Client: The target is a bacterial thioredoxin-like fold domain-containing protein: MKIELYRTILCPRCLLVSRALQKIVAHSPHLELETIEVATNLMRTRKAGIKTVPTIKIGNDVLTGLILTPRMIHRFIEKHLQDNDSGPT

The starting binder is a nanobody: QVQLVETGGGLVQAGGSLRLSCVASGGTFIIENEGWFRQAPGKERDFVAGIVLPDGRLYYQDSVKGRFTISRDNAKNTVYLQMNSLKPEDTAVYYCKAYLKLSPYDPDYTNVWGRGTLVTVSS

Structure prediction before any mutation:
């Protein structure tokens, strides 16, 4: 399952979200994290409909907000594992 | 610079076996997990099997459970995929992927991909 993080390097809250996602992916080889730097990917960000950072995108679904807690991130990922495919064991 | 090189692909009849190897080399790095992905013509790249290095936990796509086995030789920095009871549906380019840090002091992980190796299963 592919997870996209839209962020900027000048965003401290984005760093916290990035670190939480990286820890999850480190233990989950079936997950792939791609980090999109918005400042150098303006067209891709606009086409994806992303208006704020940090934003986590899985397929067509997004999770965004001023504060994205690890619990919110875990719940968002688990929702899509159940919806898209049974995870490997 | 870190490189992953896959070997062992080829043509095999349905019901046959192949063993894929992926060697990681090129400086200092710390691998957190490794895995195999595959891409059939006209399809997206899909997860096949993975291993989490600290605890040895194994992951398999449901369609390959019982037929494929992932293993690792830590001394050689080599991950293997033993593929048994191969089916025409297993035909794809197989990619090795590692999720790693370049040093223990680097807070960031990166993905490194191999070039891929073609597996063709004829009926």
């Amino acid at each position: 399952m592919k997870i996209e993080l839209y962020r900027t390097i000048l965003c401290p809250r984005c760093l916290l979200v990035s670190r939480a996602l990286q820890k999850i992916v480190a233990h989950s080889p079936h997950l792939e994290l791609e980090t999109i730097e918005v400042a150098t990917n303006l067209m891709r960000t606009r086409k994806a409909g992303i208006k704020t950072v940090p934003t986590i995108k899985i397929g067509n679904d997004v999770l965004t907000g001023l504060i994205l807690t690890p619990r919110m991130i875990h719940r968002f990922i688990e929702k899509h594992l159940q919806d898209n495919d049974s995870g490997p064991t | 610079q870190v490189q992953l090189v896959e070997t062992g692909g080829g043509l095999v009849q349905a019901g046959g076996s192949l063993r894929l190897s992926c060697v990681a080399s090129g400086g200092t790095f710390i691998i957190e997990n490794e895995g195999w992905f595959r891409q059939a013509p006209g399809k997206e790249r899909d997860f096949v099997a993975g291993i989490v290095l600290p605890d040895g936990r194994l992951y398999y796509q449901d369609s390959v459970k019982g037929r494929f086995t992932i293993s690792r030789d830590n001394a050689k920095n080599t991950v293997y995929l033993q593929m048994n009871s191969l089916k025409p549906e297993d035909t794809a380019v197989y990619y090795c992927k590692a999720y790693l840090k370049l040093s223990p002091y680097d807070p960031d992980y990166t993905n490194v991909w191999g070039r891929g190796t073609l597996v063709t299963v004829s009926s």

Where do they meet?

Consultant: The site centres on the target's helix carrying Gln22, Val25, Ala26 and His27, the following loop with Pro29 and His30, and a strand carrying Leu33. All three binder CDRs take part, along with framework residues such as Phe47. Numbering is sequential along each chain, with no antibody scheme. All structures and binding outcomes here are computed estimates, and none has been measured. Each mutant is compared with the best design so far, the reference, and only substitutions that improve on it carry forward.

Client: What does leucine in place of Asn33 do?

Consultant: This CDR1 asparagine hydrogen-bonds to the backbone of target Val25 and Ala26 and rests against Pro29. The mutant is a far poorer predicted binder, with no reliable bound arrangement. Leucine is similar in size, but its side chain cannot form hydrogen bonds, which probably explains the loss.

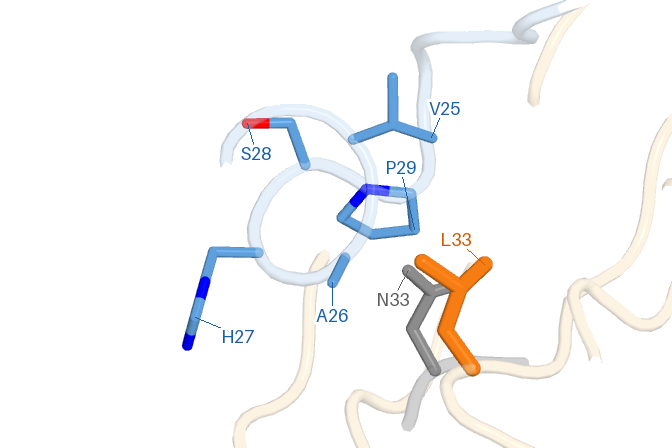
Leucine (orange, new) in place of Asn33 (gray, old), with target residues Val25 through Pro29 in blue. Only one of the repeated predictions is pictured each time, with dashes for its possible hydrogen bonds; the description keeps to bonds found in a majority of the models.

Client: And valine in place of Asn33, facing the same backbone?

Consultant: The modelled interaction gets much weaker, and the binder's placement is again uncertain. Valine also lacks the amide that seems to anchor CDR1 to the end of the target helix.

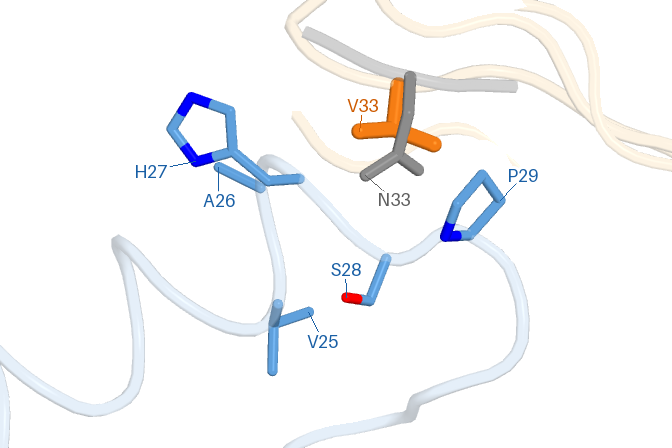
Valine in place of Asn33, with target Val25, Ala26 and Pro29.

Client: What about leucine in place of Ile51?

Consultant: Ile51, in CDR2, only grazes target Pro29. The mutant scores about level with the reference, so isoleucine stays. Leucine makes the same faint contact, as might be expected of a conservative change in a marginal position.

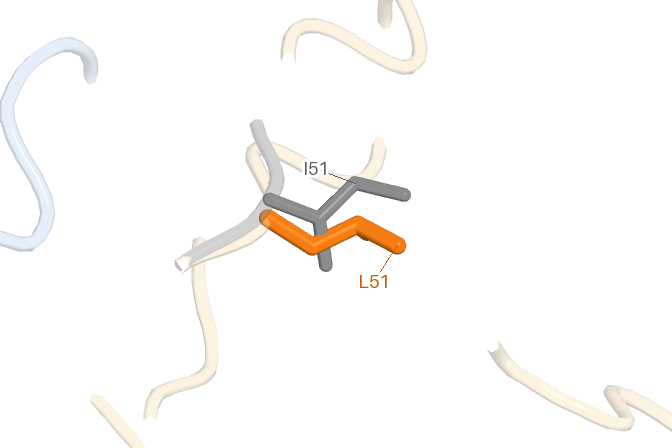
Leucine in place of Ile51, with no target residue near enough to show.

Client: How does asparagine in place of Tyr99 fare?

Consultant: This CDR3 tyrosine lies against target Val25 and Ala26. The mutant is expected to be a weaker binder. Asparagine hardly reaches either residue, and binder Tyr109 stops packing against target Gln22, although binder Lys97 gains a hydrogen bond to the target's Pro29 backbone. A small polar group probably covers this nonpolar patch poorly.

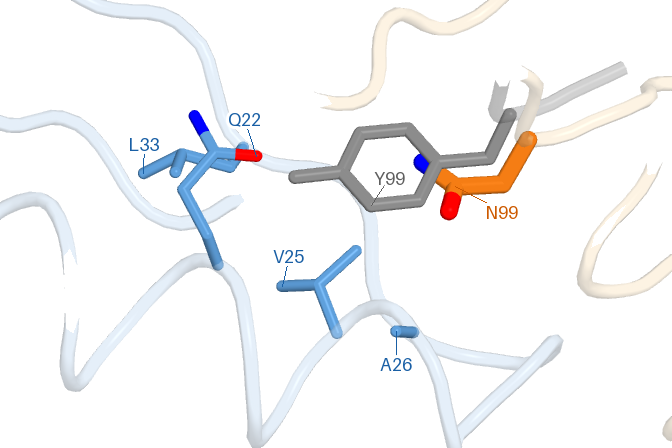
Asparagine in place of Tyr99, with target Gln22, Val25, Ala26 and Leu33.

Client: And asparagine in place of Val52?

Consultant: Val52, in CDR2, sits against target His27 and Pro29. This mutant scores below the reference. Asparagine keeps the His27 contact but loses Pro29, suggesting that valine's nonpolar branches suit the proline ring better.

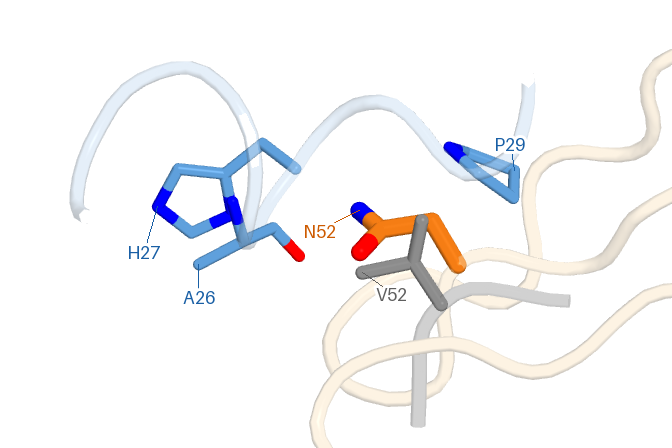
Asparagine in place of Val52, with target Ala26, His27 and Pro29.

Client: What about asparagine in place of Asp55 together with threonine in place of Leu58?

Consultant: Both are in CDR2, where Asp55 has no lasting target contact and Leu58 just brushes target Thr89. Predicted binding is essentially unchanged, and neither is kept. The new residues are equally detached, so these positions appear peripheral.

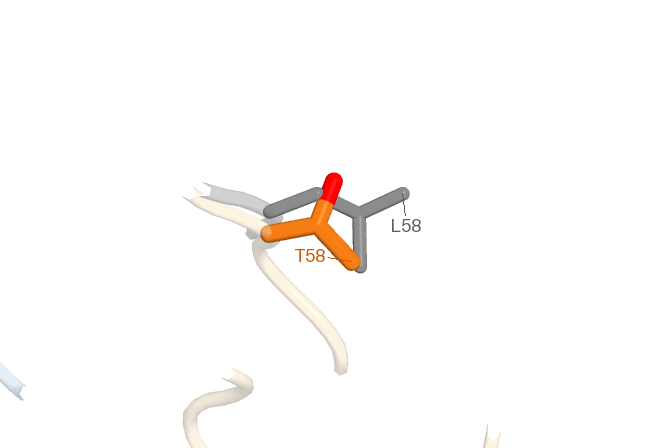
Threonine in place of Leu58, with no target residue close enough to draw.

Client: What happens with isoleucine in place of Tyr99?

Consultant: This replaces the ring covering target Val25 and Ala26, and the modelled interaction gets weaker. Isoleucine still packs against both, and binder Tyr109 picks up target Lys23. However, binder Tyr59, Asp108 and Asn111 lose their hydrogen bonds to target His27, Gln22 and Leu33, respectively. Tyrosine's shape may seat the surrounding interface in a way that hydrophobicity alone cannot.

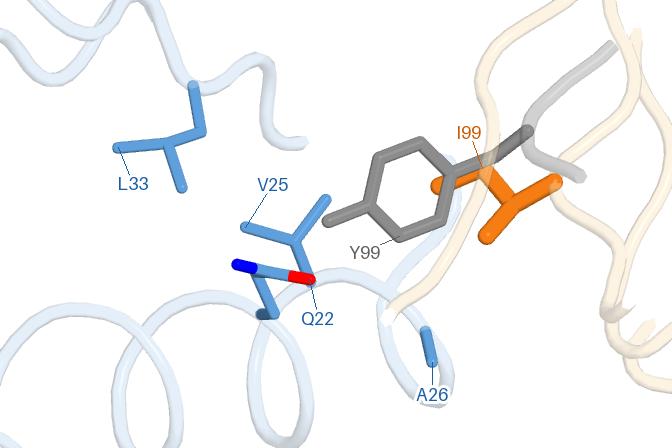
Isoleucine in place of Tyr99, with target Gln22, Val25, Ala26 and Leu33.

Client: And histidine in place of Glu34 with isoleucine in place of Pro107?

Consultant: Glu34, in CDR1, skims target Pro29, while Pro107, in CDR3, skims target Gln22. The pair gives a better predicted binder and becomes the reference. His34 remains marginal, but Ile107 packs against target Ile9. Binder Asp108 trades its hydrogen bond to target Gln22 for a salt bridge with Arg7, and binder Tyr59 loses its packing against target His30. The added nonpolar contact and charge pair plausibly help, though neither substitution can be credited separately.

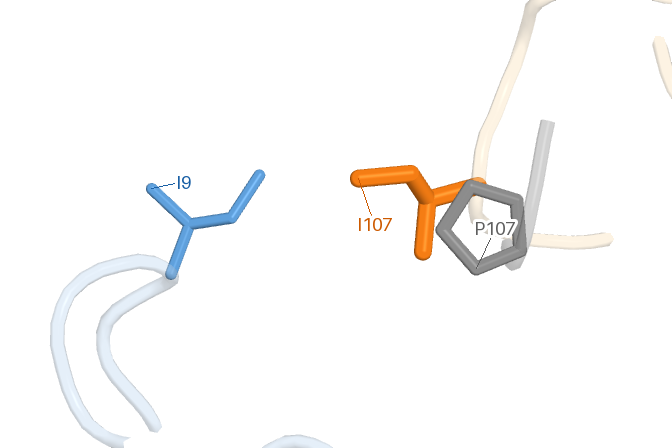
Isoleucine in place of Pro107 beside target Ile9, with the old binder laid onto the new pose.

Client: What does glutamine in place of Tyr99 do?

Consultant: The tyrosine still covers target Val25 and Ala26 in the new reference. The mutant scores far below it, and no dependable pose emerges. As with asparagine and isoleucine, losing the broad aromatic ring is a likely cause.

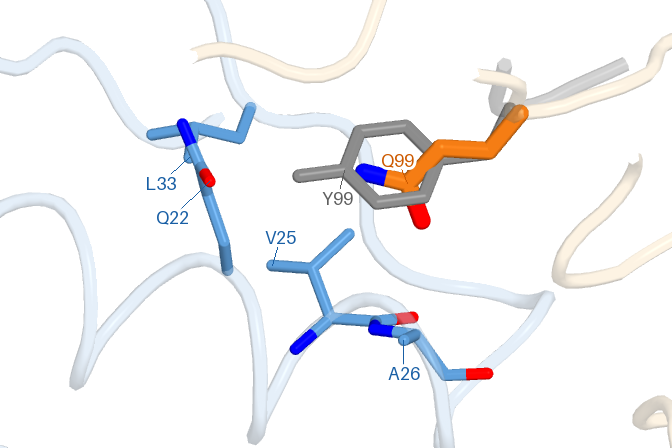
Glutamine in place of Tyr99, with target Gln22, Val25, Ala26 and Leu33.

Client: How about arginine in place of Gly50?

Consultant: This CDR2 glycine makes only slight contact with target Pro29. The mutant is expected to be a much weaker binder, and its position on the target is unresolved. Glycine probably leaves room for the target loop, which a long, charged side chain would crowd.

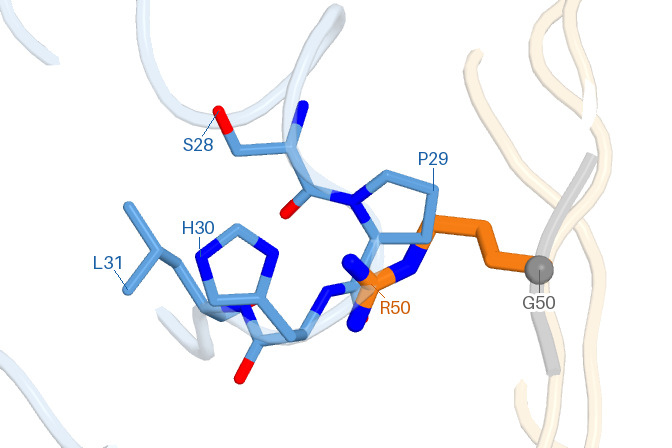
Arginine in place of Gly50, laid onto the reference pose, with target Ser28 through Leu31.

Client: And leucine in place of Asn33 plus isoleucine in place of His34?

Consultant: Asn33 bonds to the backbone of target Val25 and Ala26 and meets Pro29, which His34 only brushes. The modelled interaction becomes far weaker, leaving no trustworthy pose. Leucine alone is already very damaging in the starting design, so it could account for this, and isoleucine's share is unknown.

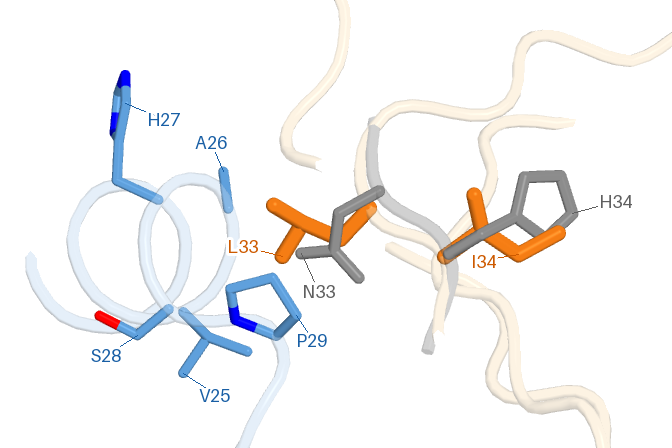
Leucine and isoleucine in place of Asn33 and His34, laid onto the reference pose, with target Val25 through Pro29.

Client: What about serine in place of Gly50, the residue grazing target Pro29?

Consultant: It is a far poorer predicted binder. Serine packs against that proline, and binder Asp108 regains its bond to target Gln22. But binder Asn33 loses its bonds to the target backbone, and binder Tyr99 comes off target Ala26. Even a small side chain here seems to push the central contacts apart.

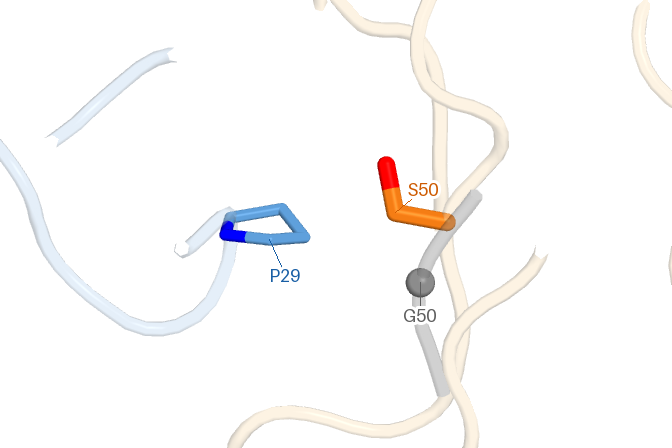
Serine in place of Gly50, with target Pro29.

Client: How does leucine in place of His34 fare with phenylalanine in place of Val52?

Consultant: His34 scarcely meets target Pro29, whereas Val52 presses against both that proline and target His27. The mutant scores far below the reference. Leu34 stays marginal, and Phe52 contacts target Ala26 and His27 but leaves Pro29. Target Gln22 loses its bond to the binder's Tyr109 backbone and gains one to Asp108. The bulky ring may be shifting the fit, although the two substitutions are not separated.

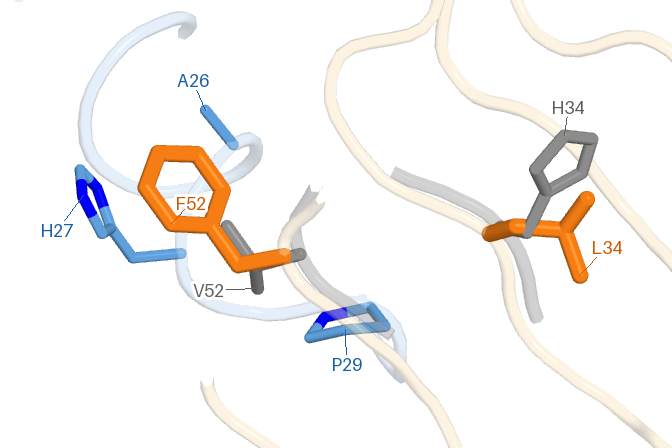
Phenylalanine in place of Val52 and leucine in place of His34, with target Ala26, His27 and Pro29.

Client: And tryptophan in place of His34, at the fringe of target Pro29?

Consultant: The modelled interaction is about as strong as before, so histidine stays. Tryptophan also just skims the proline. That tolerance of bulk suggests the side chain points largely away from the target.

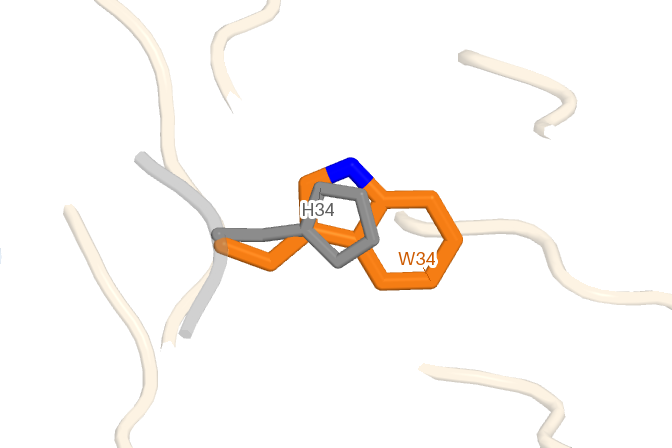
Tryptophan in place of His34, with no target residue near enough to show.

Client: What happens with aspartate in place of Asn111?

Consultant: In the reference, this CDR3 asparagine rests against target Glu32 and hydrogen-bonds to the backbone of target Leu33. The mutant is a poorer predicted binder. Aspartate retains only a faint contact with Leu33, while binder Phe37 now meets target Glu32. The likely trouble is that aspartate lacks the amide's hydrogen-bond donor and brings negative charge near the glutamate.

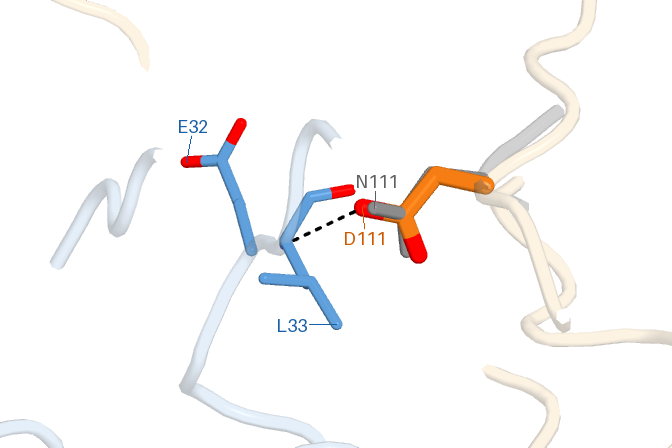
Aspartate in place of Asn111, with target Glu32 and Leu33.

Client: What about serine in place of Asn33?

Consultant: This changes the residue holding the target's Val25 and Ala26 backbone and touching Pro29. Predicted binding is much weaker. Serine barely reaches target Ala26, and target Gln22 again exchanges its bond to binder Tyr109 for one to Asp108. Taken with leucine and valine, this suggests the position needs both asparagine's polarity and its reach.

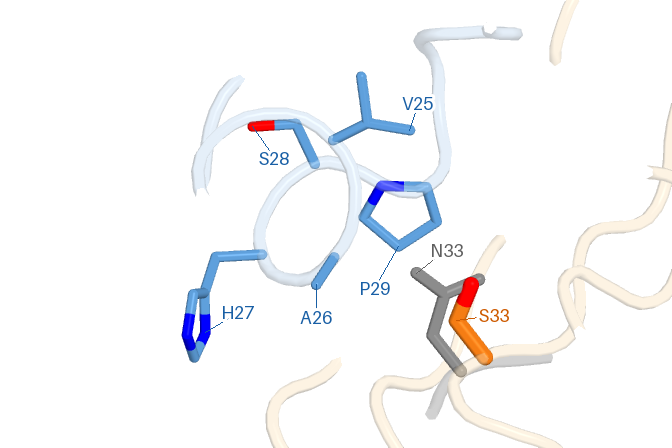
Serine in place of Asn33, with target Val25, Ala26 and Pro29.

Client: And asparagine in place of Tyr109?

Consultant: This CDR3 tyrosine packs against target Gln22 and bonds to it through its own backbone. The mutant scores above the reference and replaces it. Asparagine keeps the backbone bond without the packing, and binder Trp113 loses contact with target Glu32. The ring appears dispensable, but these contacts do not explain the gain.

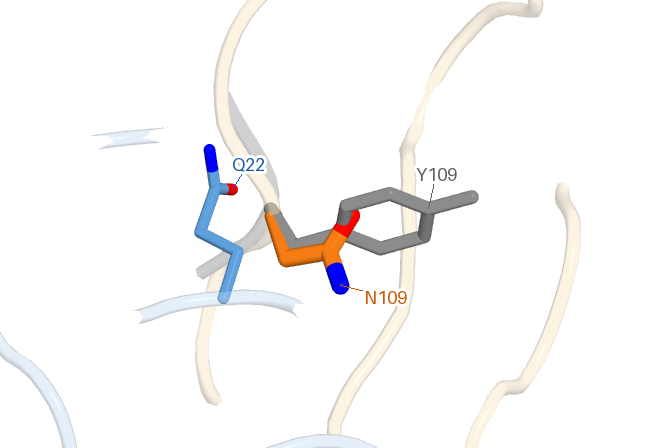
Asparagine in place of Tyr109, with target Gln22.

Client: What does lysine in place of the binder's Glu32 do?

Consultant: That CDR1 glutamate lies against target Ala26. The mutant is expected to be a stronger binder and becomes the reference. Lysine keeps the Ala26 contact, binder Trp113 returns to target Glu32, and binder Ile107 loses a backbone hydrogen bond to target Gln22. Reversing the charge may improve the broader electrostatics, but lysine forms no salt bridge, so the cause is uncertain.

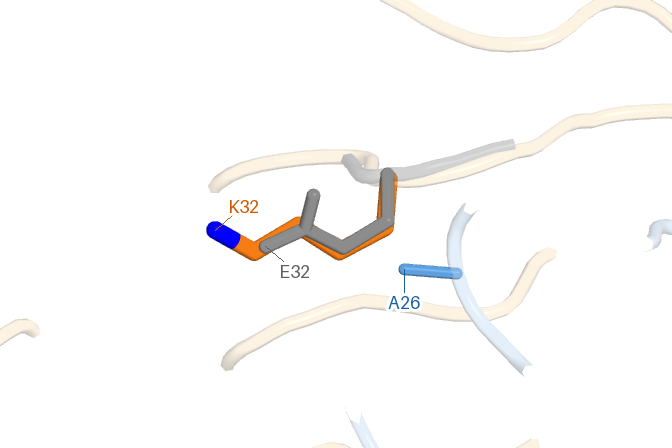
Lysine in place of binder Glu32, with target Ala26.

Client: Which design is best overall?

Consultant: It is this one: QVQLVETGGGLVQAGGSLRLSCVASGGTFIIKNHGWFRQAPGKERDFVAGIVLPDGRLYYQDSVKGRFTISRDNAKNTVYLQMNSLKPEDTAVYYCKAYLKLSPYDIDNTNVWGRGTLVTVSS

It carries Lys32, His34, Ile107 and Asn109, and is a far better predicted binder than the starting design, with a confidently modelled interface. Here its Asp108 both pairs with target Arg7 and hydrogen-bonds to target Gln22.

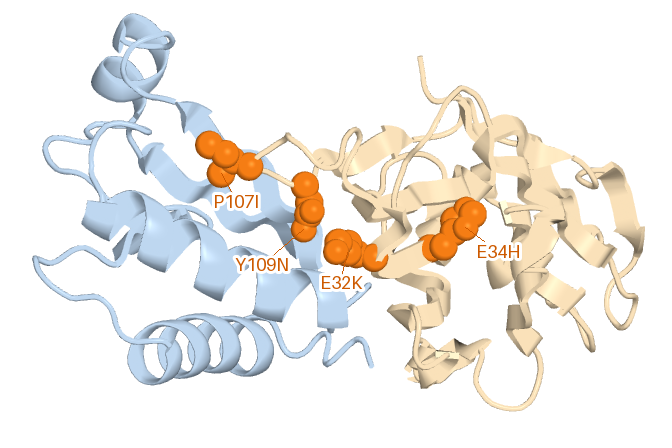
The final complex, with the target pale blue, the binder pale orange and the substituted side chains as orange spheres.

Client: So what does this target want from a binder?

Consultant: The predictions favor a close fit around the target's helix end and Pro29. On the binder, that means asparagine at 33 to bond to the target backbone, tyrosine at 99 to cover Val25 and Ala26, compact valine at 52 against the proline, and glycine at 50 to leave room. Binder Phe47 and Tyr59 also flank that proline, though neither is varied here.

In CDR3, they favor a neutral amide at 111 for the target's Leu33 backbone, while 109 can keep its backbone bond without a ring. Nonpolar Ile107 and acidic Asp108 appear to suit target Ile9 and Arg7, with the caveat that Ile107 arrives together with His34. In CDR1, lysine is preferred to glutamate at 32.

They argue against nonpolar or shorter residues at 33, added bulk at 50, losing the ring at 99, negative charge at 111, and polar or possibly bulky residues at 52. A new contact seems to count for little when it costs the central hydrogen bonds.